Substitutions in a minibinder against a nuclear transport factor 2 family protein

An isoleucine in the target's C-terminal strand lay at the centre of the binding site, touched by both a loop and a helix of the starting 63-residue minibinder. The target was a nuclear transport factor 2 family protein from an Anaerolineales bacterium, possibly one domain of it. All structures and binding effects were computed and would need experiments to confirm them.

Target sequence: MHFRRFATFVFILALTAACAPSASKPSADEVEKAEQAVYDYFVGGAEGKVVIMLETSAIFPQDTPDEVREYLESELPEAPQEAVESYIERNTQPGKLSSDMQLDADFILVPAEEIYQITSQPDWDTLLTQTYEGAHGYTVFSRVGFNDTLDQAVVYVGNVAAPLMGAGYYYLMEKKNGQWIITEQVMVWIS

Starting binder: PRELTSFNFDLREGVGVELVLAIRAGDLDKARAEAEKAQENVDSFSPSNQESLARARAWLAEQ

In silico complex, binder last:
Amino acid sequence: MHFRRFATFVFILALTAACAPSASKPSADEVEKAEQAVYDYFVGGAEGKVVIMLETSAIFPQDTPDEVREYLESELPEAPQEAVESYIERNTQPGKLSSDMQLDADFILVPAEEIYQITSQPDWDTLLTQTYEGAHGYTVFSRVGFNDTLDQAVVYVGNVAAPLMGAGYYYLMEKKNGQWIITEQVMVWIS
Amino acid sequence: PRELTSFNFDLREGVGVELVLAIRAGDLDKARAEAEKAQENVDSFSPSNQESLARARAWLAEQ
Repeated sequence: MHFRRFATFVFILALTAACAPSASKPSADEVEKAEQAVYDYFVGGAEGKVVIMLETSAIFPQDTPDEVREYLESELPEAPQEAVESYIERNTQPGKLSSDMQLDADFILVPAEEIYQITSQPDWDTLLTQTYEGAHGYTVFSRVGFNDTLDQAVVYVGNVAAPLMGAGYYYLMEKKNGQWIITEQVMVWIS
Repeated sequence: PRELTSFNFDLREGVGVELVLAIRAGDLDKARAEAEKAQENVDSFSPSNQESLARARAWLAEQ
């Protein structure tokens, strides 16, 4: 009686097809893993200690979502709307990078307050190097905005190496052949 | 902005790149020229960029 009709096998095949919608909308774990791969693009393979600010930054906290969208659409014209909206949504709240993050780098997450105590001093780049096992400056990340297929990303990255050696960028990135590459960028501040 | 980045520039107003790059290159004559050019339009900048320009000009005056 358990195989009276071909309809039973059709239902089984339909159930396997219905179990595939996860391929069109990424899970939180897939997004987190993709985010770590984007961060690893910027710091992976670094020689020596990398200081990364614990708190995420979207760089312009006083901008409204509409102001951020307008700027990104103007300066990153190839950015897909999904990635821009994901960037805005994921950076609406203050955030922190995870201590469980896996990067191909010898890195340390340092609270912004500790970084600012160091950078408020003259010759702070020497002090930072002495404090953090030879690190050269620090890096700041936003949360990464993704399209639904996790192959296009929008991110803010700031790098500060010395008192007069810093810049911040918005990046549009694309995953090609399993590798993230930058396809557009705009410098948003320089020091 | 922290004291150690006392003249970082928000680039959305089209000011700061050539000035900062000249300072980084040690081309102080070019840096002073760029600072004077920016100063001619200073009233059009945000308060943050006005302060950054003033700090850069003060720093250049000490060189």

The binder's N-terminal loop ran along that strand, with F9 and L11 forming backbone hydrogen bonds to target I190 and V188. Binder V20, L21 and R24, in helix 1, also packed against I190. Each design was made from, and compared with, the best design so far.

(1) Introducing V17L improved the binder's predicted grip. In helix 1, valine had only grazed target I190, whereas leucine lightly touched M187 as well. Its longer reach may have extended this hydrophobic patch. V17L was carried forward.

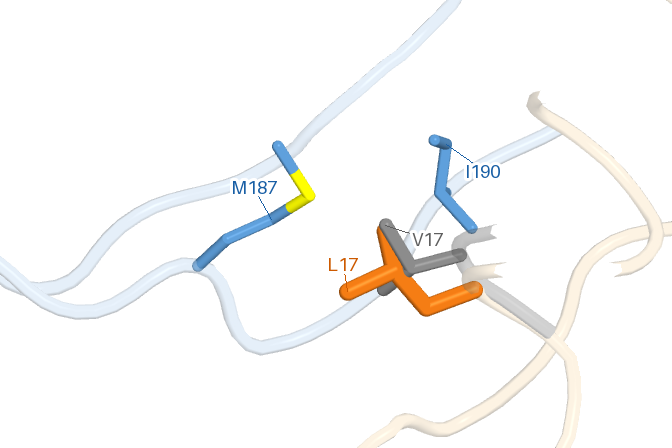
V17L beside target M187 and I190, with the old side chain gray, the new one orange and target residues blue. The close-ups each come from a single predicted structure, whose polar contacts are dashed; the discussion ignores those that don't recur across predictions.

(2) F7T gave what was probably a much worse binder. The loop phenylalanine had packed against target L164, but threonine made no lasting contact and the binder adopted a different pose. The large nonpolar ring may have helped to hold the loop in place.

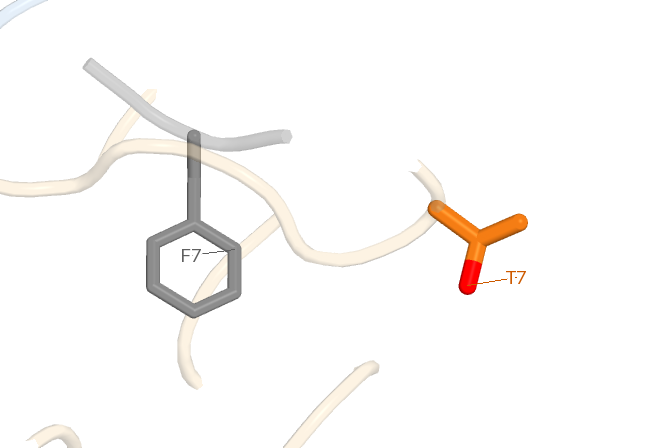
F7T, with the old binder overlaid on the new pose and no target residue near enough to draw.

(3) For L11F with L17Y, the prediction was strongly unfavorable. Binder L11 had packed along target M187, V188, W189 and I190, with L17 at the edge of that patch. With both replaced, no reliable binding pose emerged. The rings may have crowded the strand, although neither was tested alone.

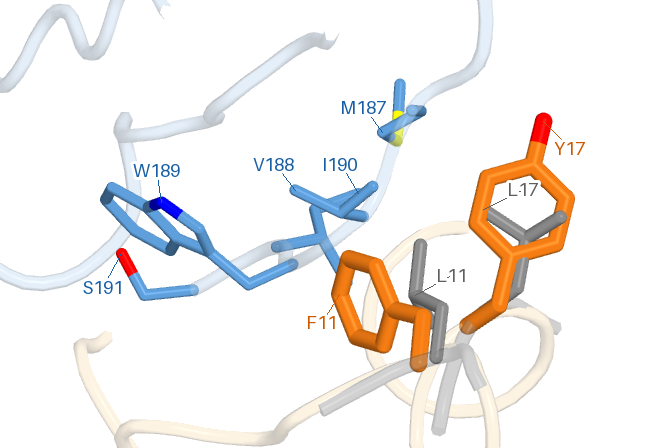
L11F and L17Y overlaid on the earlier pose, with target M187 to S191.

(4) Adding E3L and R12Q was expected to weaken binding greatly. Loop position 3 had no stable target contact with either side chain. Binder R12 had formed a salt bridge with target D63 and packed against F60 and Y71; glutamine kept only Y71, and binder D10 also lost F60. Removing the positive charge was the likelier cause, but it was not isolated.

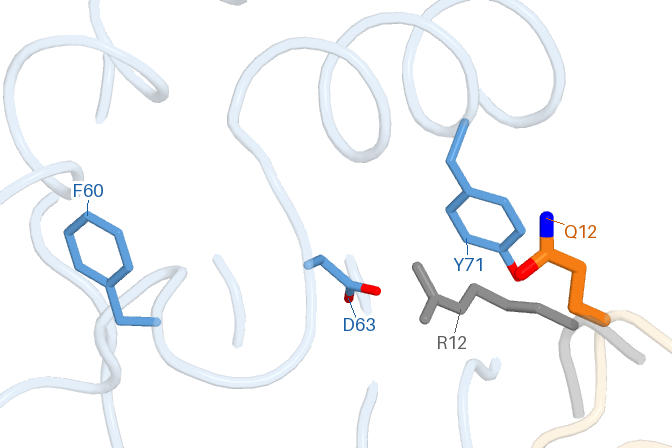
R12Q with target F60, D63 and Y71.

(5) R24F likely made the binder far looser than the best design so far. From helix 1, arginine had packed against target I190 and hydrogen-bonded to the backbone of L164, G166 and S191. A phenyl ring cannot donate such bonds, which may explain why no dependable pose was found.

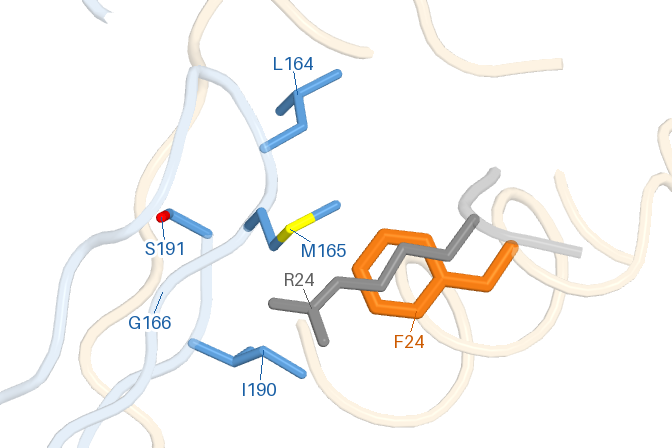
R24F with target L164, M165, G166, I190 and S191.

(6) With N8Q, predicted binding increased. Both amides packed against target W189 and S191 from the loop, and the longer glutamine gave up a hydrogen bond that asparagine had made to S191. That bond therefore seemed dispensable, but the contacts did not explain the gain. N8Q was retained.

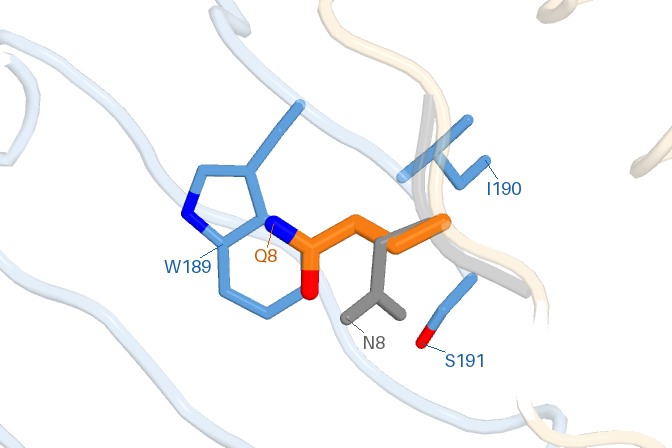
N8Q with target W189, I190 and S191.

(7) Introducing E40K and F45Y left the modelled grip about the same. Binder position 40, in helix 2, and position 45, in a loop, made no persistent target contact before or after. Even the charge reversal was tolerated in this pair, presumably because it lay outside the interface. The pair was not kept.

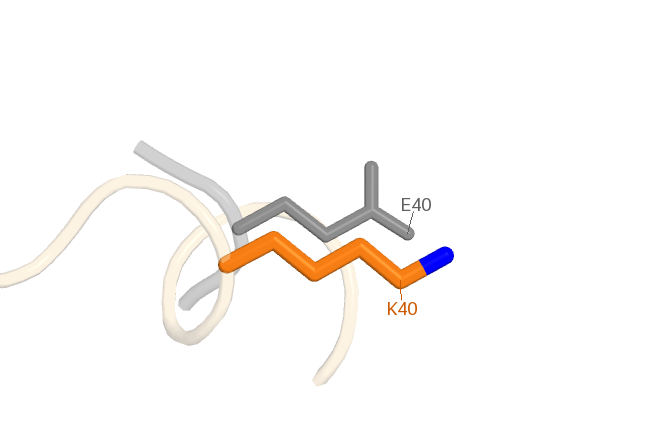
E40K, with no target residue near enough to draw.

(8) F45Y alone was probably a neutral change. The added hydroxyl found no steady partner on the target, and together with the preceding design this suggested that E40K also had little effect. The binder kept F45.

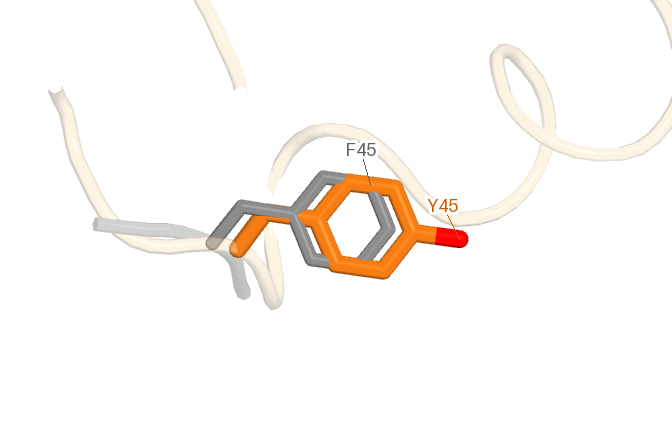
F45Y, with no target residue within drawing range.

(9) The computed verdict on E13Q was strongly unfavorable. This loop glutamate had no stable target contact, yet its neutral counterpart left the binder without a reliable pose. The contacts offered no explanation, although the charge may have helped to shape the loop.

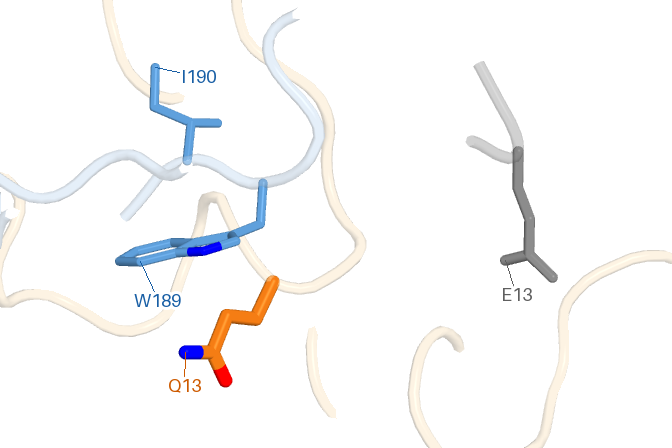
E13Q overlaid on the earlier pose, with target W189 and I190.

(10) Adding F9Y and L11I was predicted to make binding much weaker. These two loop residues had supplied the backbone hydrogen bonds to target I190 and V188, and the variant could not be placed with confidence. Either tyrosine's hydroxyl or isoleucine's branch next to the backbone might have disturbed the pairing; their effects were not separated.

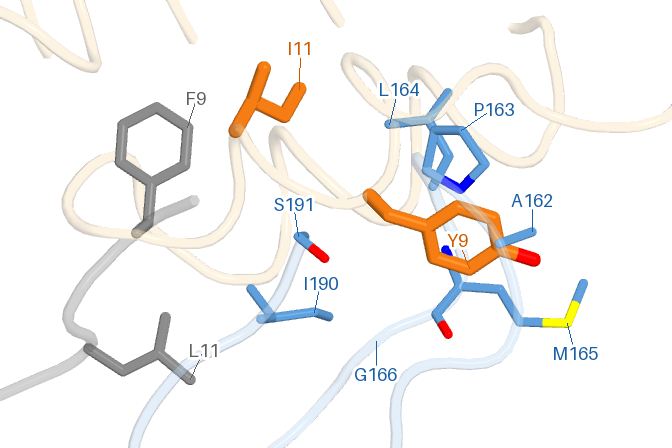
F9Y and L11I overlaid on the earlier pose, with target A162 to G166, I190 and S191.

(11) F9Q likely produced a far looser binder. No credible pose remained, although glutamine could in principle make the same backbone bond to target I190. The phenyl ring may have positioned the loop for that bond, a nonpolar role that glutamine, and perhaps tyrosine, would fill less well.

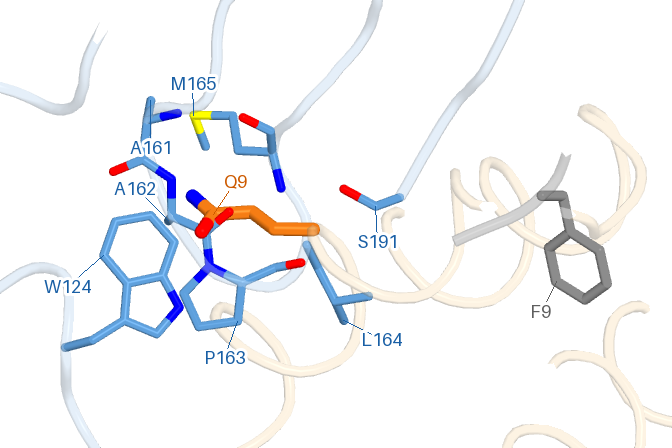
F9Q overlaid on the earlier pose, with target W124, A161 to M165 and S191.

(12) With L21F, predicted binding decreased. Both side chains packed against target I190 from helix 1, so no lost contact accounted for the decline. The rigid ring may have fitted less comfortably than leucine, which was kept.

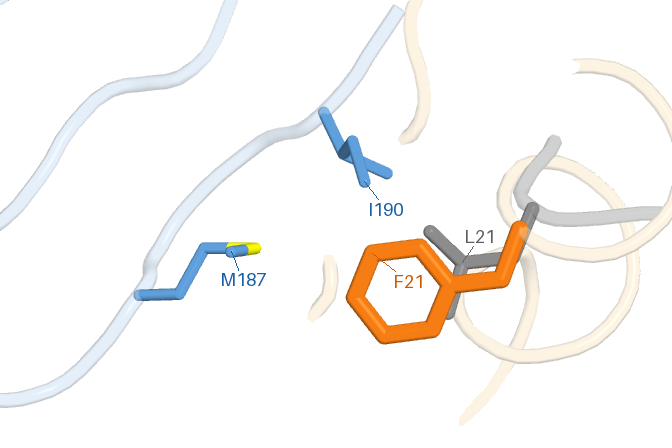
L21F with target M187 and I190.

(13) Introducing F7S and D10V greatly loosened the predicted grip. In the loop, F7 had rested on target L164 and D10 on F60, and the variant had no trustworthy pose. As with F7T, a small polar side chain replaced the ring, which may have been enough; the effect of D10V remained unknown.

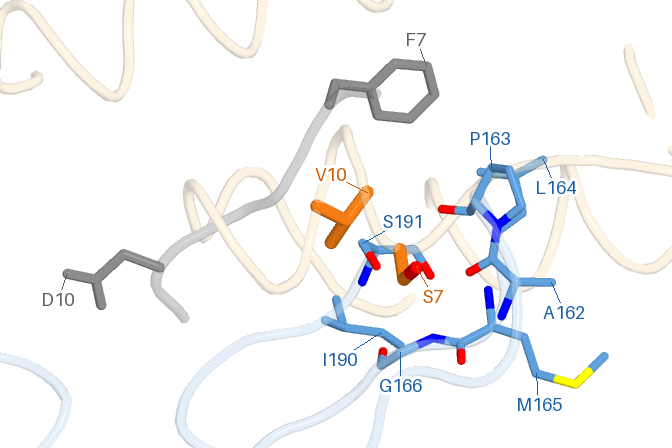
F7S and D10V overlaid on the earlier pose, with target A162 to G166, I190 and S191.

(14) G16P was probably a much poorer binder. The loop glycine just before helix 1 had brushed target I190, whereas proline made no steady contact. Binder V20 lost its packing on S191, and R24 lost its bonds to the L164 and G166 backbone. New contacts, a hydrogen bond from binder T5 to target W124 and packing of binder W59 on L164, did not compensate. Proline's restricted backbone may have shifted the helix.

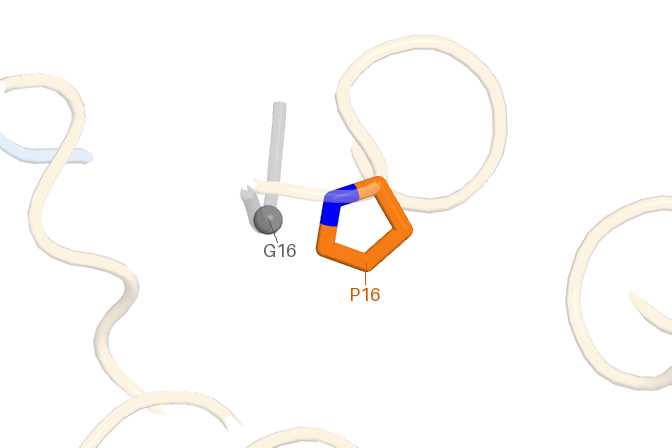
G16P, with no target residue close enough to show.

(15) For L11N, the prediction was heavily unfavorable. Asparagine kept the backbone bond to target V188, still packed on M187 and V188, and added a hydrogen bond to the M187 backbone, while binder L17 packed more fully on M187. However, position 11 lost W189 and I190, and binder D10 lost F60. An extra polar bond apparently could not replace leucine's nonpolar coverage. The paired designs with phenylalanine and isoleucine suggested that shape might matter too.

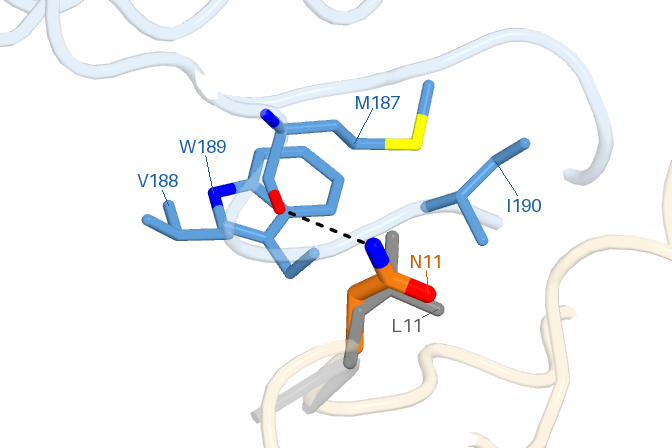
L11N with target M187, V188, W189 and I190.

(16) Adding R12A and R24F was expected to weaken binding severely. The pair removed the side chains that bridged to target D63 and bonded to the backbone of L164, G166 and S191, and no reliable pose was obtained. R24F alone had done as much, so the cost of R12A could not be judged.

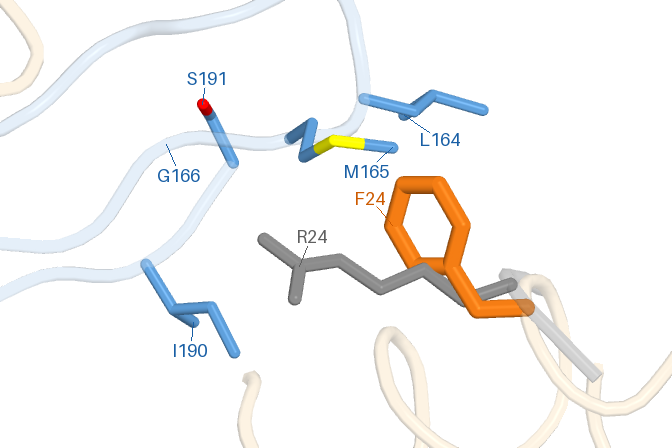
R24F overlaid on the earlier pose, with target L164, M165, G166, I190 and S191.

(17) T5P with Q8S likely made the binder tighter than the best design so far. Threonine had only skimmed target P163 and L164, whereas proline packed against L164 and may have stiffened the loop. Serine kept the contact with S191 but not with W189. Both substitutions were carried forward, although neither could be credited separately.

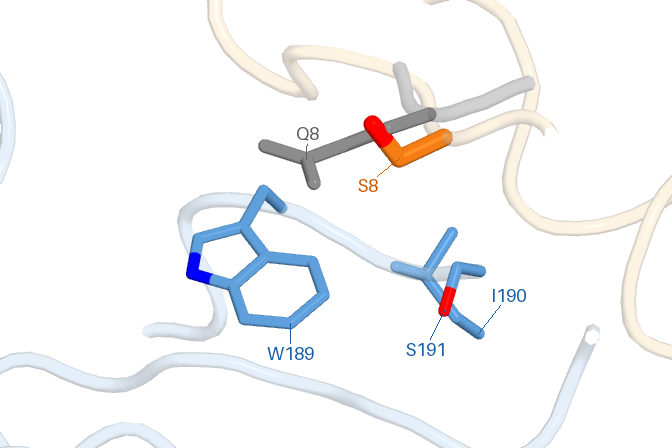
Q8S with target W189, I190 and S191.

Design 17 was the best overall, differing from the start by T5P, N8S and V17L. It was predicted to bind far better than the starting binder, with a confidently modelled interface in which binder E3 also packed against target P122.

Final binder: PRELPSFSFDLREGVGLELVLAIRAGDLDKARAEAEKAQENVDSFSPSNQESLARARAWLAEQ

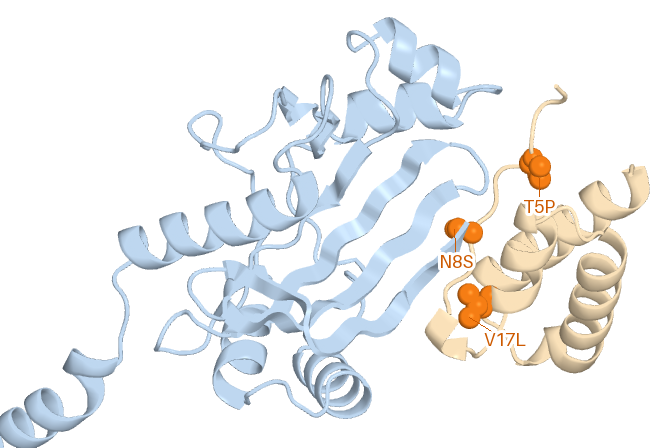
The final complex, with the target pale blue, the binder pale orange and side chains that differ from the start as orange spheres.

The predictions favored a binder loop paired with the target's C-terminal strand through F9 and L11, with leucine covering target M187 to I190. They favored leucine at binder positions 17 and 21, alongside V20, around target I190, and nonpolar rings, P5 and F7, against target L164. Two binder arginines supplied polar anchors: R24 to the target backbone and, on less direct evidence, R12 to D63. Position 8 accepted several polar side chains beside target S191. The predictions argued against polar replacements at binder positions 7, 9 and 11, phenylalanine at 21 or 24, proline in place of G16, and neutralizing E13.